Scientist: The target is an acylphosphatase from the PVC group of bacteria, and its chain ends in a tyrosine that offers a binder a ring, a hydroxyl and an exposed backbone.

The target sequence is MTVRYEGRVQGVGFRFTCVKLAQGFEVTGWVKNEFDGSVTLVAEGEEDQLTGLLQAIRNSLLDRYITNELIRRSSATDEFETFGVRY

The starting design, a 91-residue minibinder, is GFYERLEYYIEKKDYEKALEYAMDYFKKNGTPKNDTIDFLLDILFKIANDPKLLSESLFNKYLSIAEKLAGDRPVFKEMLKFIKEKYEENR

Predicted complex (target, then binder):
């Protein structure tokens, strides 16, 4: 799963909040600030865990900063061991 | 470049070097306060989840720096409070 978050999403603790919330789910992947001001989240896991993470992000303080959420589903690559910030 | 070296330190869990390297870079390049806070949130949270990876004195030093940068902004203050509570819980 790849998600692009648009809005005032950089410099507001977005990546920290994603990592914190991801600890409550069986997911791996990363969250990264993009040069264009967006935030990309890549997550792999069971569908209920991925849906739970997305819902947790939308129910968090980050919601006020998000103007658009673009979700793409894809096959798991099994290439990640943890969920963390990528620079 | 900068991000490659920074990620190397983080991958090795050398958070003291990661903090020193990044904060020096941020100062030299005039990095905005909000971007500096975002970095500190990430590293301090990693340490709060595994407190042996940085001395308590250094953790408190960088937590204080983050608190000063956050000022009176409630969102950042709440995130830093959460990190401090997690640190105390795990040490």
């Amino acid at each position: 799963m790849t998600v692009r978050y648009e809005g005032r999403v950089q410099g507001v603790g977005f990546r920290f909040t994603c990592v914190k919330l991801a600890q409550g789910f069986e997911v791996t992947g990363w969250v990264k600030n993009e040069f264009d001001g967006s935030v990309t989240l890549v997550a792999e896991g069971e569908e209920d865990q991925l849906t739970g993470l997305l819902q947790a992000i939308r129910n968090s303080l980050l919601d006020r900063y998000i103007t658009n959420e673009l979700i793409r589903r894809s096959s798991a690559t099994d290439e990640f061991e943890t969920f963390g910030v990528r620079y | 470049g900068f991000y490659e070296r920074l990620e190397y330190y983080i991958e090795k869990k050398d958070y003291e070097k990661a903090l020193e390297y990044a904060m020096d870079y941020f100062k030299k390049n005039g990095t905005p306060k909000n971007d500096t806070i975002d970095f500190l949130l990430d590293i301090l949270f990693k340490i709060a989840n595994d407190p042996k990876l940085l001395s308590e004195s250094l953790f408190n030093k960088y937590l204080s720096i983050a608190e000063k940068l956050a000022g009176d902004r409630p969102v950042f203050k709440e995130m830093l409070k959460f990190i401090k509570e997690k640190y105390e819980e795990n040490r």

How do the two meet?

Colleague: Binder helices surround that tyrosine, target Tyr87, and also cover the target's Gly11, Val12 and Gly13 loop and the helix carrying Phe16. Every structure and every effect on binding discussed here is computed, not measured.

Scientist: Each variant mutates the working design, the best binder so far. Take Phe45 to Ser. The phenylalanine lies against target Phe16, Val19, Lys20 and Gln23.

Colleague: The calculation strongly disfavors it and finds no reliable bound arrangement. Serine is probably too short to cover that stretch of target helix.

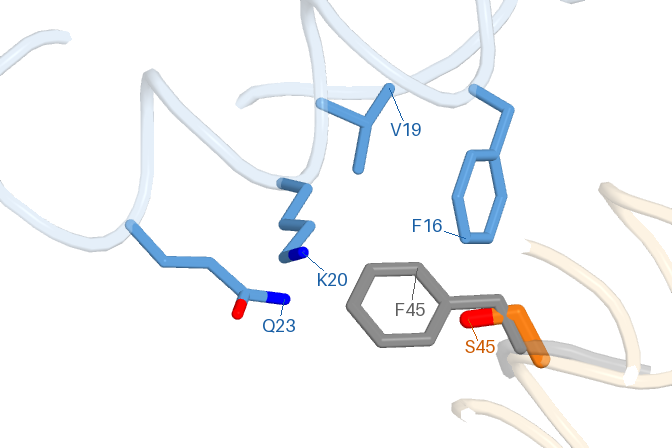
Phe45 to Ser beside target Phe16, Val19, Lys20 and Gln23, with the old side chain gray, the new one orange and target residues blue. These views use one predicted model apiece and draw its polar contacts as dashes; the text counts only contacts that most of the models share.

Scientist: What about Asn34 to Tyr? The asparagine rests on target Gly11.

Colleague: Predicted affinity is lower. The tyrosine rests on Gly11 too, so the contacts don't explain the drop.

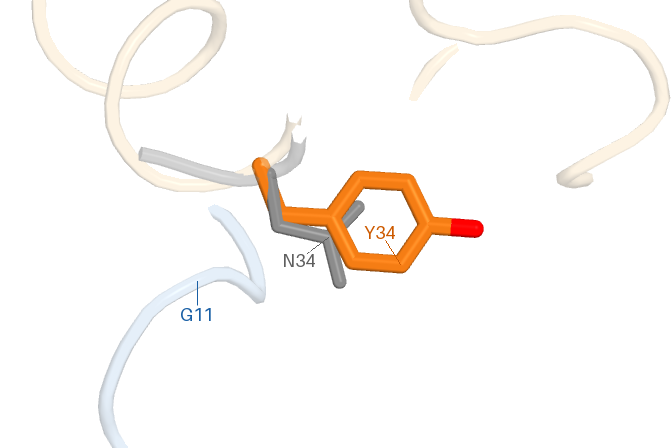
Asn34 to Tyr, with target Gly11.

Scientist: Suppose Phe39 goes to Tyr and Met79 to Thr. Phe39 touches target Tyr87, and Met79 touches target Gly13 and Phe16.

Colleague: That pair is predicted to be very damaging, and the binder has no dependable placement. A buried hydroxyl at 39 could be costly, as could a beta-branched threonine in a helix, but the effects can't be separated.

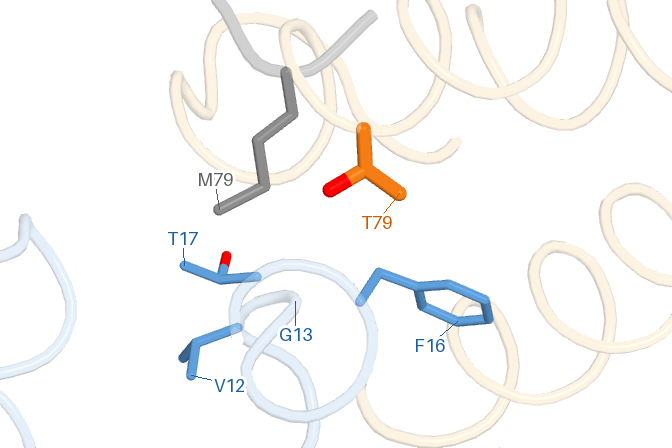
Met79 to Thr, with target Val12, Gly13, Phe16 and Thr17.

Scientist: And Phe39 to Leu with Phe76 to Val? Those rings meet target Tyr87 and Val12, respectively.

Colleague: By the model, this variant is far less likely to bind. Leu39 still meets Tyr87, but Val76 has no lasting target contact, and binder Leu41 leaves target Phe16. Binder Asp42 gains a salt bridge to target Arg15, and binder Phe82 reaches Phe16. Those gains apparently can't offset shrinking both aromatic side chains.

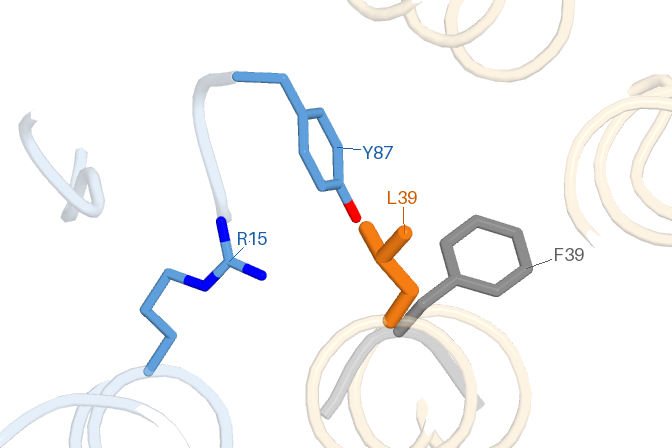
Phe39 to Leu, with target Arg15 and Tyr87.

Scientist: Consider Asp38 to Tyr with Asn49 to Glu. Asp38 sits against target Gly11 and hydrogen-bonds to the backbone of Gly11 and Gly13, while Asn49 only grazes target Gln23.

Colleague: The prediction is severely deleterious, with no credible complex. A small carboxylate suits a glycine-rich loop's exposed backbone NH groups, so I suspect the tyrosine, though Glu49 may contribute.

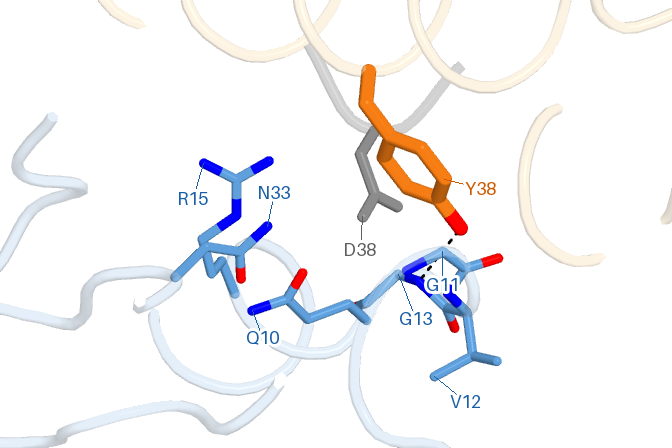
Asp38 to Tyr, with target Gln10, Gly11, Val12, Gly13, Arg15 and Asn33.

Scientist: How about Glu7 to Leu with Glu78 to Asp? Glu7 leans on target Tyr87 and hydrogen-bonds to its backbone. Glu78 just brushes target Leu61.

Colleague: Predicted affinity falls sharply, and the docking becomes uncertain. Leucine's side chain can't make that hydrogen bond, while aspartate is a poorer helix former than glutamate. Either could matter.

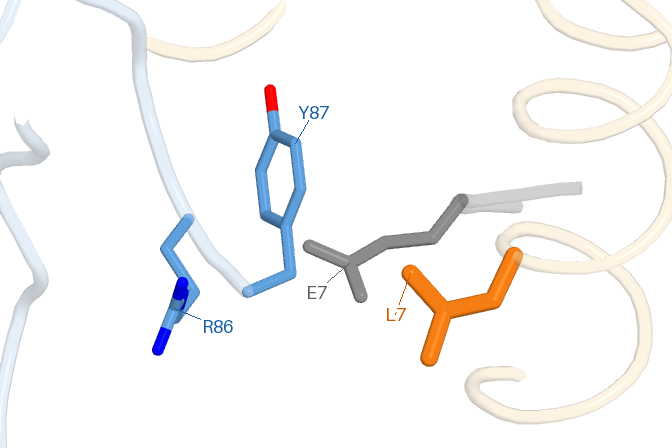
Glu7 to Leu, with target Arg86 and Tyr87.

Scientist: Binder Tyr3 also lies against target Tyr87. What happens with Tyr3 to Gly?

Colleague: The calculation disfavors it. Glycine hardly reaches Tyr87, which probably leaves the target's ring less well covered.

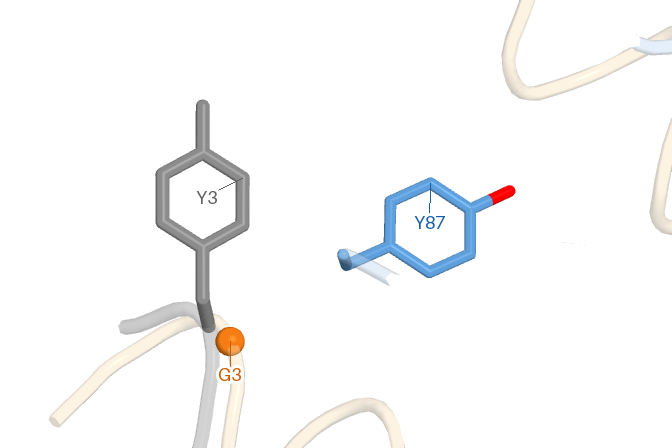
Tyr3 to Gly, with target Tyr87.

Scientist: Now Phe45 to Met with Met79 to Ile. Both original residues touch target Phe16, with Phe45 extending toward Gln23 and Met79 toward Gly13.

Colleague: Together they are predicted to be highly damaging, and no convincing bound structure emerges. Both replacements are hydrophobic, so shape may be the trouble, though at which position is unclear.

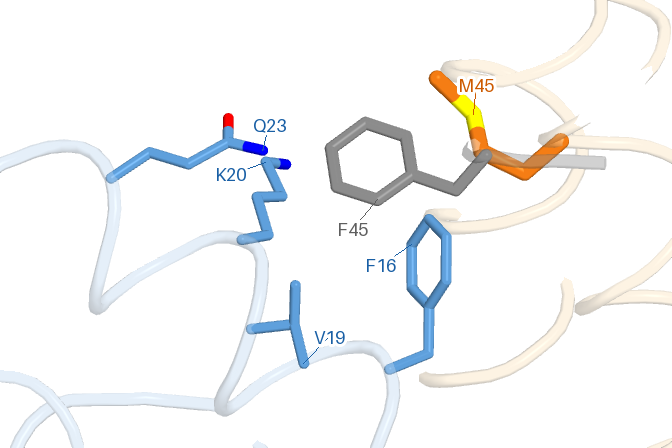
Phe45 to Met, with target Phe16, Val19, Lys20 and Gln23.

Scientist: Take Asp38 to Glu with Asn49 to His. Again, Asp38 holds the target's glycine loop and Asn49 skims its Gln23.

Colleague: The model makes binding much less likely and can't place the binder reliably. Glutamate keeps the charge but adds a methylene, so the loop may need aspartate's exact length. Since position 49 changes in both Asp38 variants, that remains an inference.

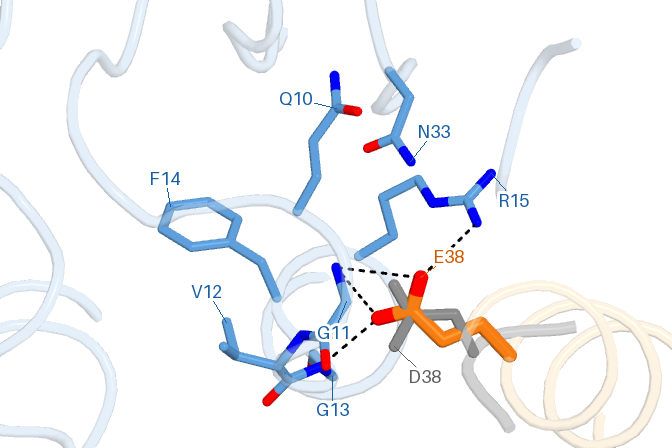
Asp38 to Glu, with target Gln10, Gly11, Val12, Gly13, Phe14, Arg15 and Asn33.

Scientist: What of Met79 to Gly alone, removing the side chain that touches target Gly13 and Phe16?

Colleague: It is predicted to be about neutral, and the working design stays as it is. Gly79 scarcely contacts Phe16, but binder Val75 now meets target Gly13 and Leu61, and binder Phe76 also meets Gly13. The neighbors seem to compensate. Losing methionine is therefore unlikely to explain the threonine and isoleucine variants by itself.

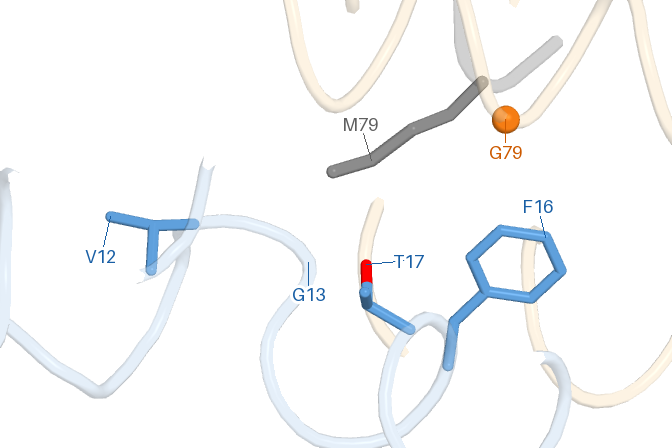
Met79 to Gly, with target Val12, Gly13, Phe16 and Thr17.

Scientist: Then there's Phe45 to Gln with Phe82 to Tyr. Phe45 spans the target helix from Phe16 to Gln23, and Phe82 rests on its Lys20.

Colleague: The pair is predicted to be tolerated, with no real gain, and isn't carried forward. Gln45 covers target Phe16 and Val19 and hydrogen-bonds to the Phe16 backbone. Tyr82 covers Phe16 and Lys20 and hydrogen-bonds to Gln23. Binder Asp42 trades its hydrogen bond to target Tyr87 for contact and a salt bridge with Arg15. The two new residues appear to share the old ring's job.

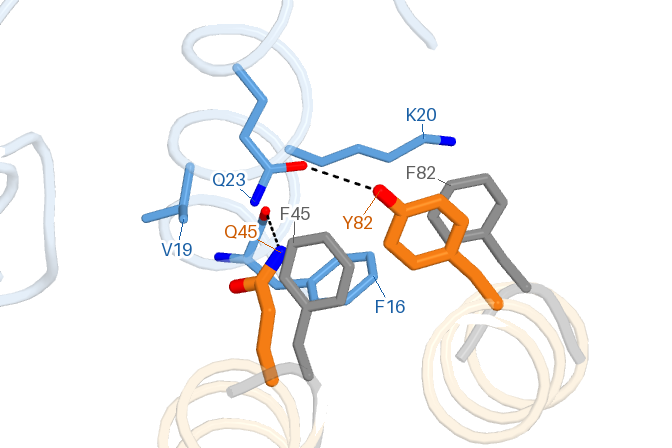
Phe45 to Gln and Phe82 to Tyr, with target Phe16, Val19, Lys20 and Gln23.

Scientist: And Asp42 to Glu? In the working design, the aspartate touches target Val85 and hydrogen-bonds to Tyr87.

Colleague: Predicted affinity is higher, and Glu42 enters the working design. It keeps the hydrogen bond, forms a salt bridge with target Arg15, and lies against Arg15, Phe16, Val85 and Tyr87. The extra methylene probably lets it serve Arg15 and Tyr87 at once. Binder Asp38 also gains a hydrogen bond to the target's Val12 backbone, and binder Asn49 gains one to Gln23.

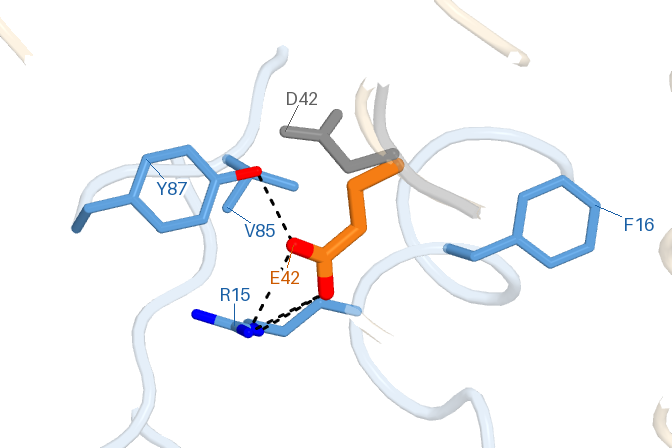
Asp42 to Glu, with target Arg15, Phe16, Val85 and Tyr87.

Scientist: What about Arg73 to Asp? That arginine is in a binder loop and makes no sustained target contact.

Colleague: The calculation disfavors it heavily. Asp73 doesn't engage the target either. Yet binder Glu42 loses its packing against target Arg15 and Phe16, while binder Asp38 loses its Val12 hydrogen bond and gains a salt bridge to Arg15. The effect looks indirect, perhaps because reversing the charge disturbs the binder's own structure.

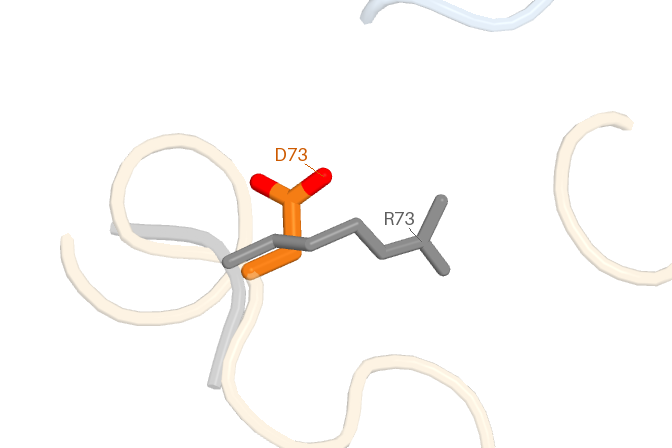
Arg73 to Asp, with no target residue near enough to be drawn.

Scientist: Suppose Glu42 goes to Trp. The glutamate links target Arg15 and Tyr87 while touching Phe16 and Val85.

Colleague: That is predicted to be strongly deleterious, with no trustworthy bound structure. Tryptophan can't form the salt bridge and is probably too bulky for the space.

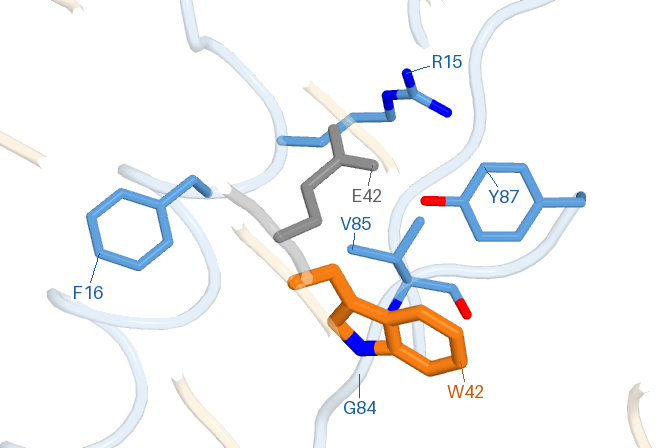
Glu42 to Trp, with target Arg15, Phe16, Gly84, Val85 and Tyr87.

Scientist: How about Ile47 to Val with Phe76 to Tyr? Ile47 has no regular target contact, and Phe76 sits on target Val12.

Colleague: The pair is predicted to be advantageous, and both mutations join the working design. Tyr76 stays on Val12 and adds a hydrogen bond to the target's Gly11 backbone. Val47 remains out of contact, and binder Asn49 loses its bond to Gln23. The new hydroxyl is a plausible source of the gain, but neither mutation is assessed alone.

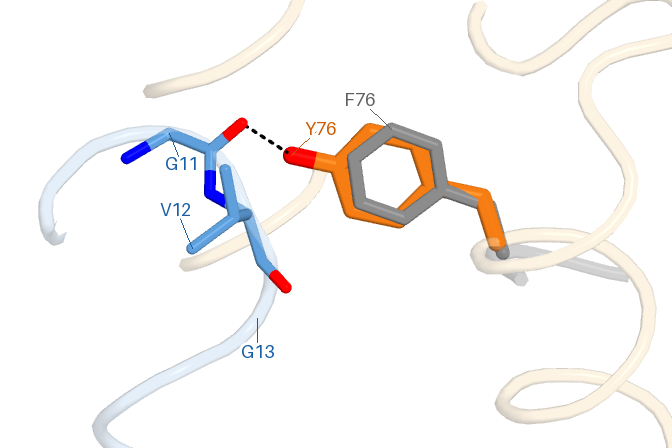
Phe76 to Tyr, with target Gly11, Val12 and Gly13.

Scientist: Consider Glu7 to Asp with Glu42 to Asp. Both glutamates touch and hydrogen-bond to target Tyr87, and Glu42 also reaches Arg15, Phe16 and Val85.

Colleague: Predicted affinity is much lower. Asp7 keeps the same contacts, whereas Asp42 retains only Val85 and the Tyr87 hydrogen bond. That points toward position 42, without clearing position 7.

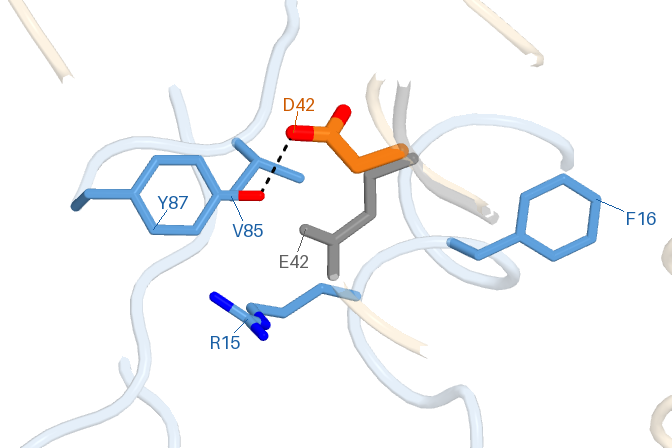
Glu42 to Asp, with target Arg15, Phe16, Val85 and Tyr87.

Scientist: And Asp35 to Gln with Glu42 to Asp? Asp35 makes only glancing contact with target Gly11, while Glu42 connects Arg15 and Tyr87.

Colleague: This variant is far less likely to bind, by the model. Gln35 has no persistent target contact, Asp42 again loses Arg15 and Phe16, and binder Asp38 loses its bond to the Val12 backbone. Gln35 may contribute, but the result fits the earlier comparison of aspartate and glutamate at 42 alone.

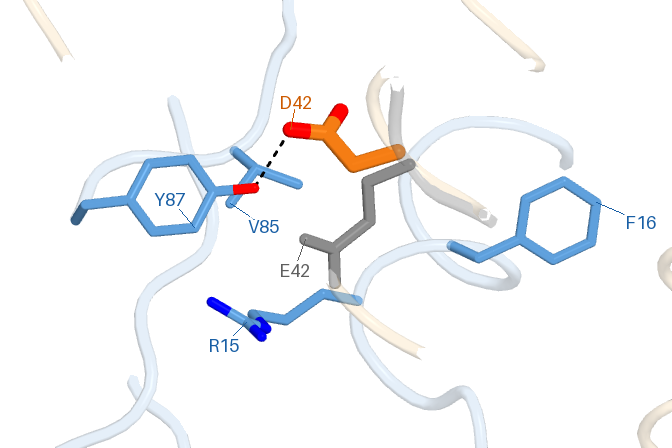
Glu42 to Asp, shown with target Arg15, Phe16, Val85 and Tyr87.

Scientist: What happens with Tyr76 to Met? The tyrosine covers target Val12 and hydrogen-bonds to the Gly11 backbone.

Colleague: It is predicted to be very damaging, and the model finds no secure way to seat the binder. Methionine lacks both ring and hydroxyl. Since phenylalanine supports a bound structure here, the ring probably matters in its own right.

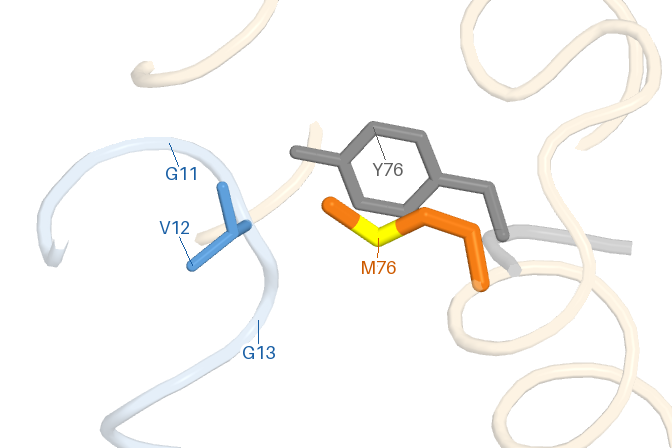
Tyr76 to Met, with target Gly11, Val12 and Gly13.

Scientist: Which design comes out best overall?

Colleague: The one carrying Asp42 to Glu, Ile47 to Val and Phe76 to Tyr. The calculation favors it over the start by a wide margin and models its interface with confidence.

Its sequence is GFYERLEYYIEKKDYEKALEYAMDYFKKNGTPKNDTIDFLLEILFKVANDPKLLSESLFNKYLSIAEKLAGDRPVYKEMLKFIKEKYEENR

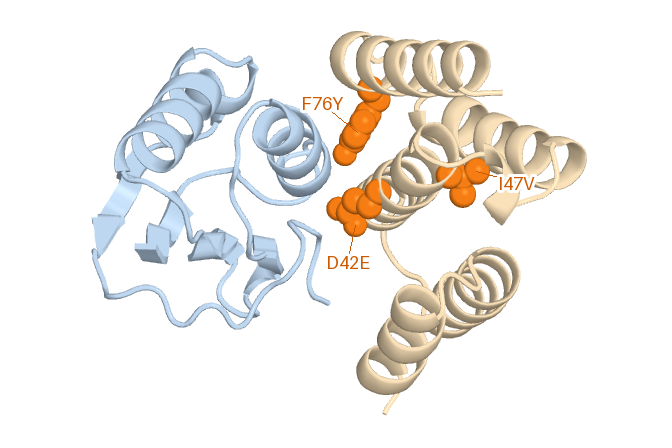
The final complex, with the target pale blue, the binder pale orange and the side chains that differ from the start as orange spheres.

Scientist: So what does this target want from a binder?

Colleague: The predictions favor enclosing target Tyr87 with binder Tyr3, Leu6, Ile10 and Phe39, with Glu7 bonding to its backbone. They favor glutamate at binder position 42, acidic and long enough to join target Arg15 and Tyr87.

At the target's glycine loop, they favor small polar partners for the backbone, binder Asn34 and Asp38, and an aromatic ring at 76 against Val12. The best design uses tyrosine there, which also bonds to Gly11.

Around target Phe16 and Lys20, they favor broad coverage from binder Leu41, Phe45, Phe82 and Ile83. There is some latitude, since Gln45 with Tyr82 is tolerated, as is glycine in place of Met79.

The predictions argue against tiny residues at binder positions 3 and 45, tyrosine at 34, aspartate or tryptophan at 42, and losing the ring at 76. Replacing Asp38 also looks risky, though that evidence comes from paired mutations. They also favor keeping Arg73 over an aspartate, even though it makes no steady contact with the target.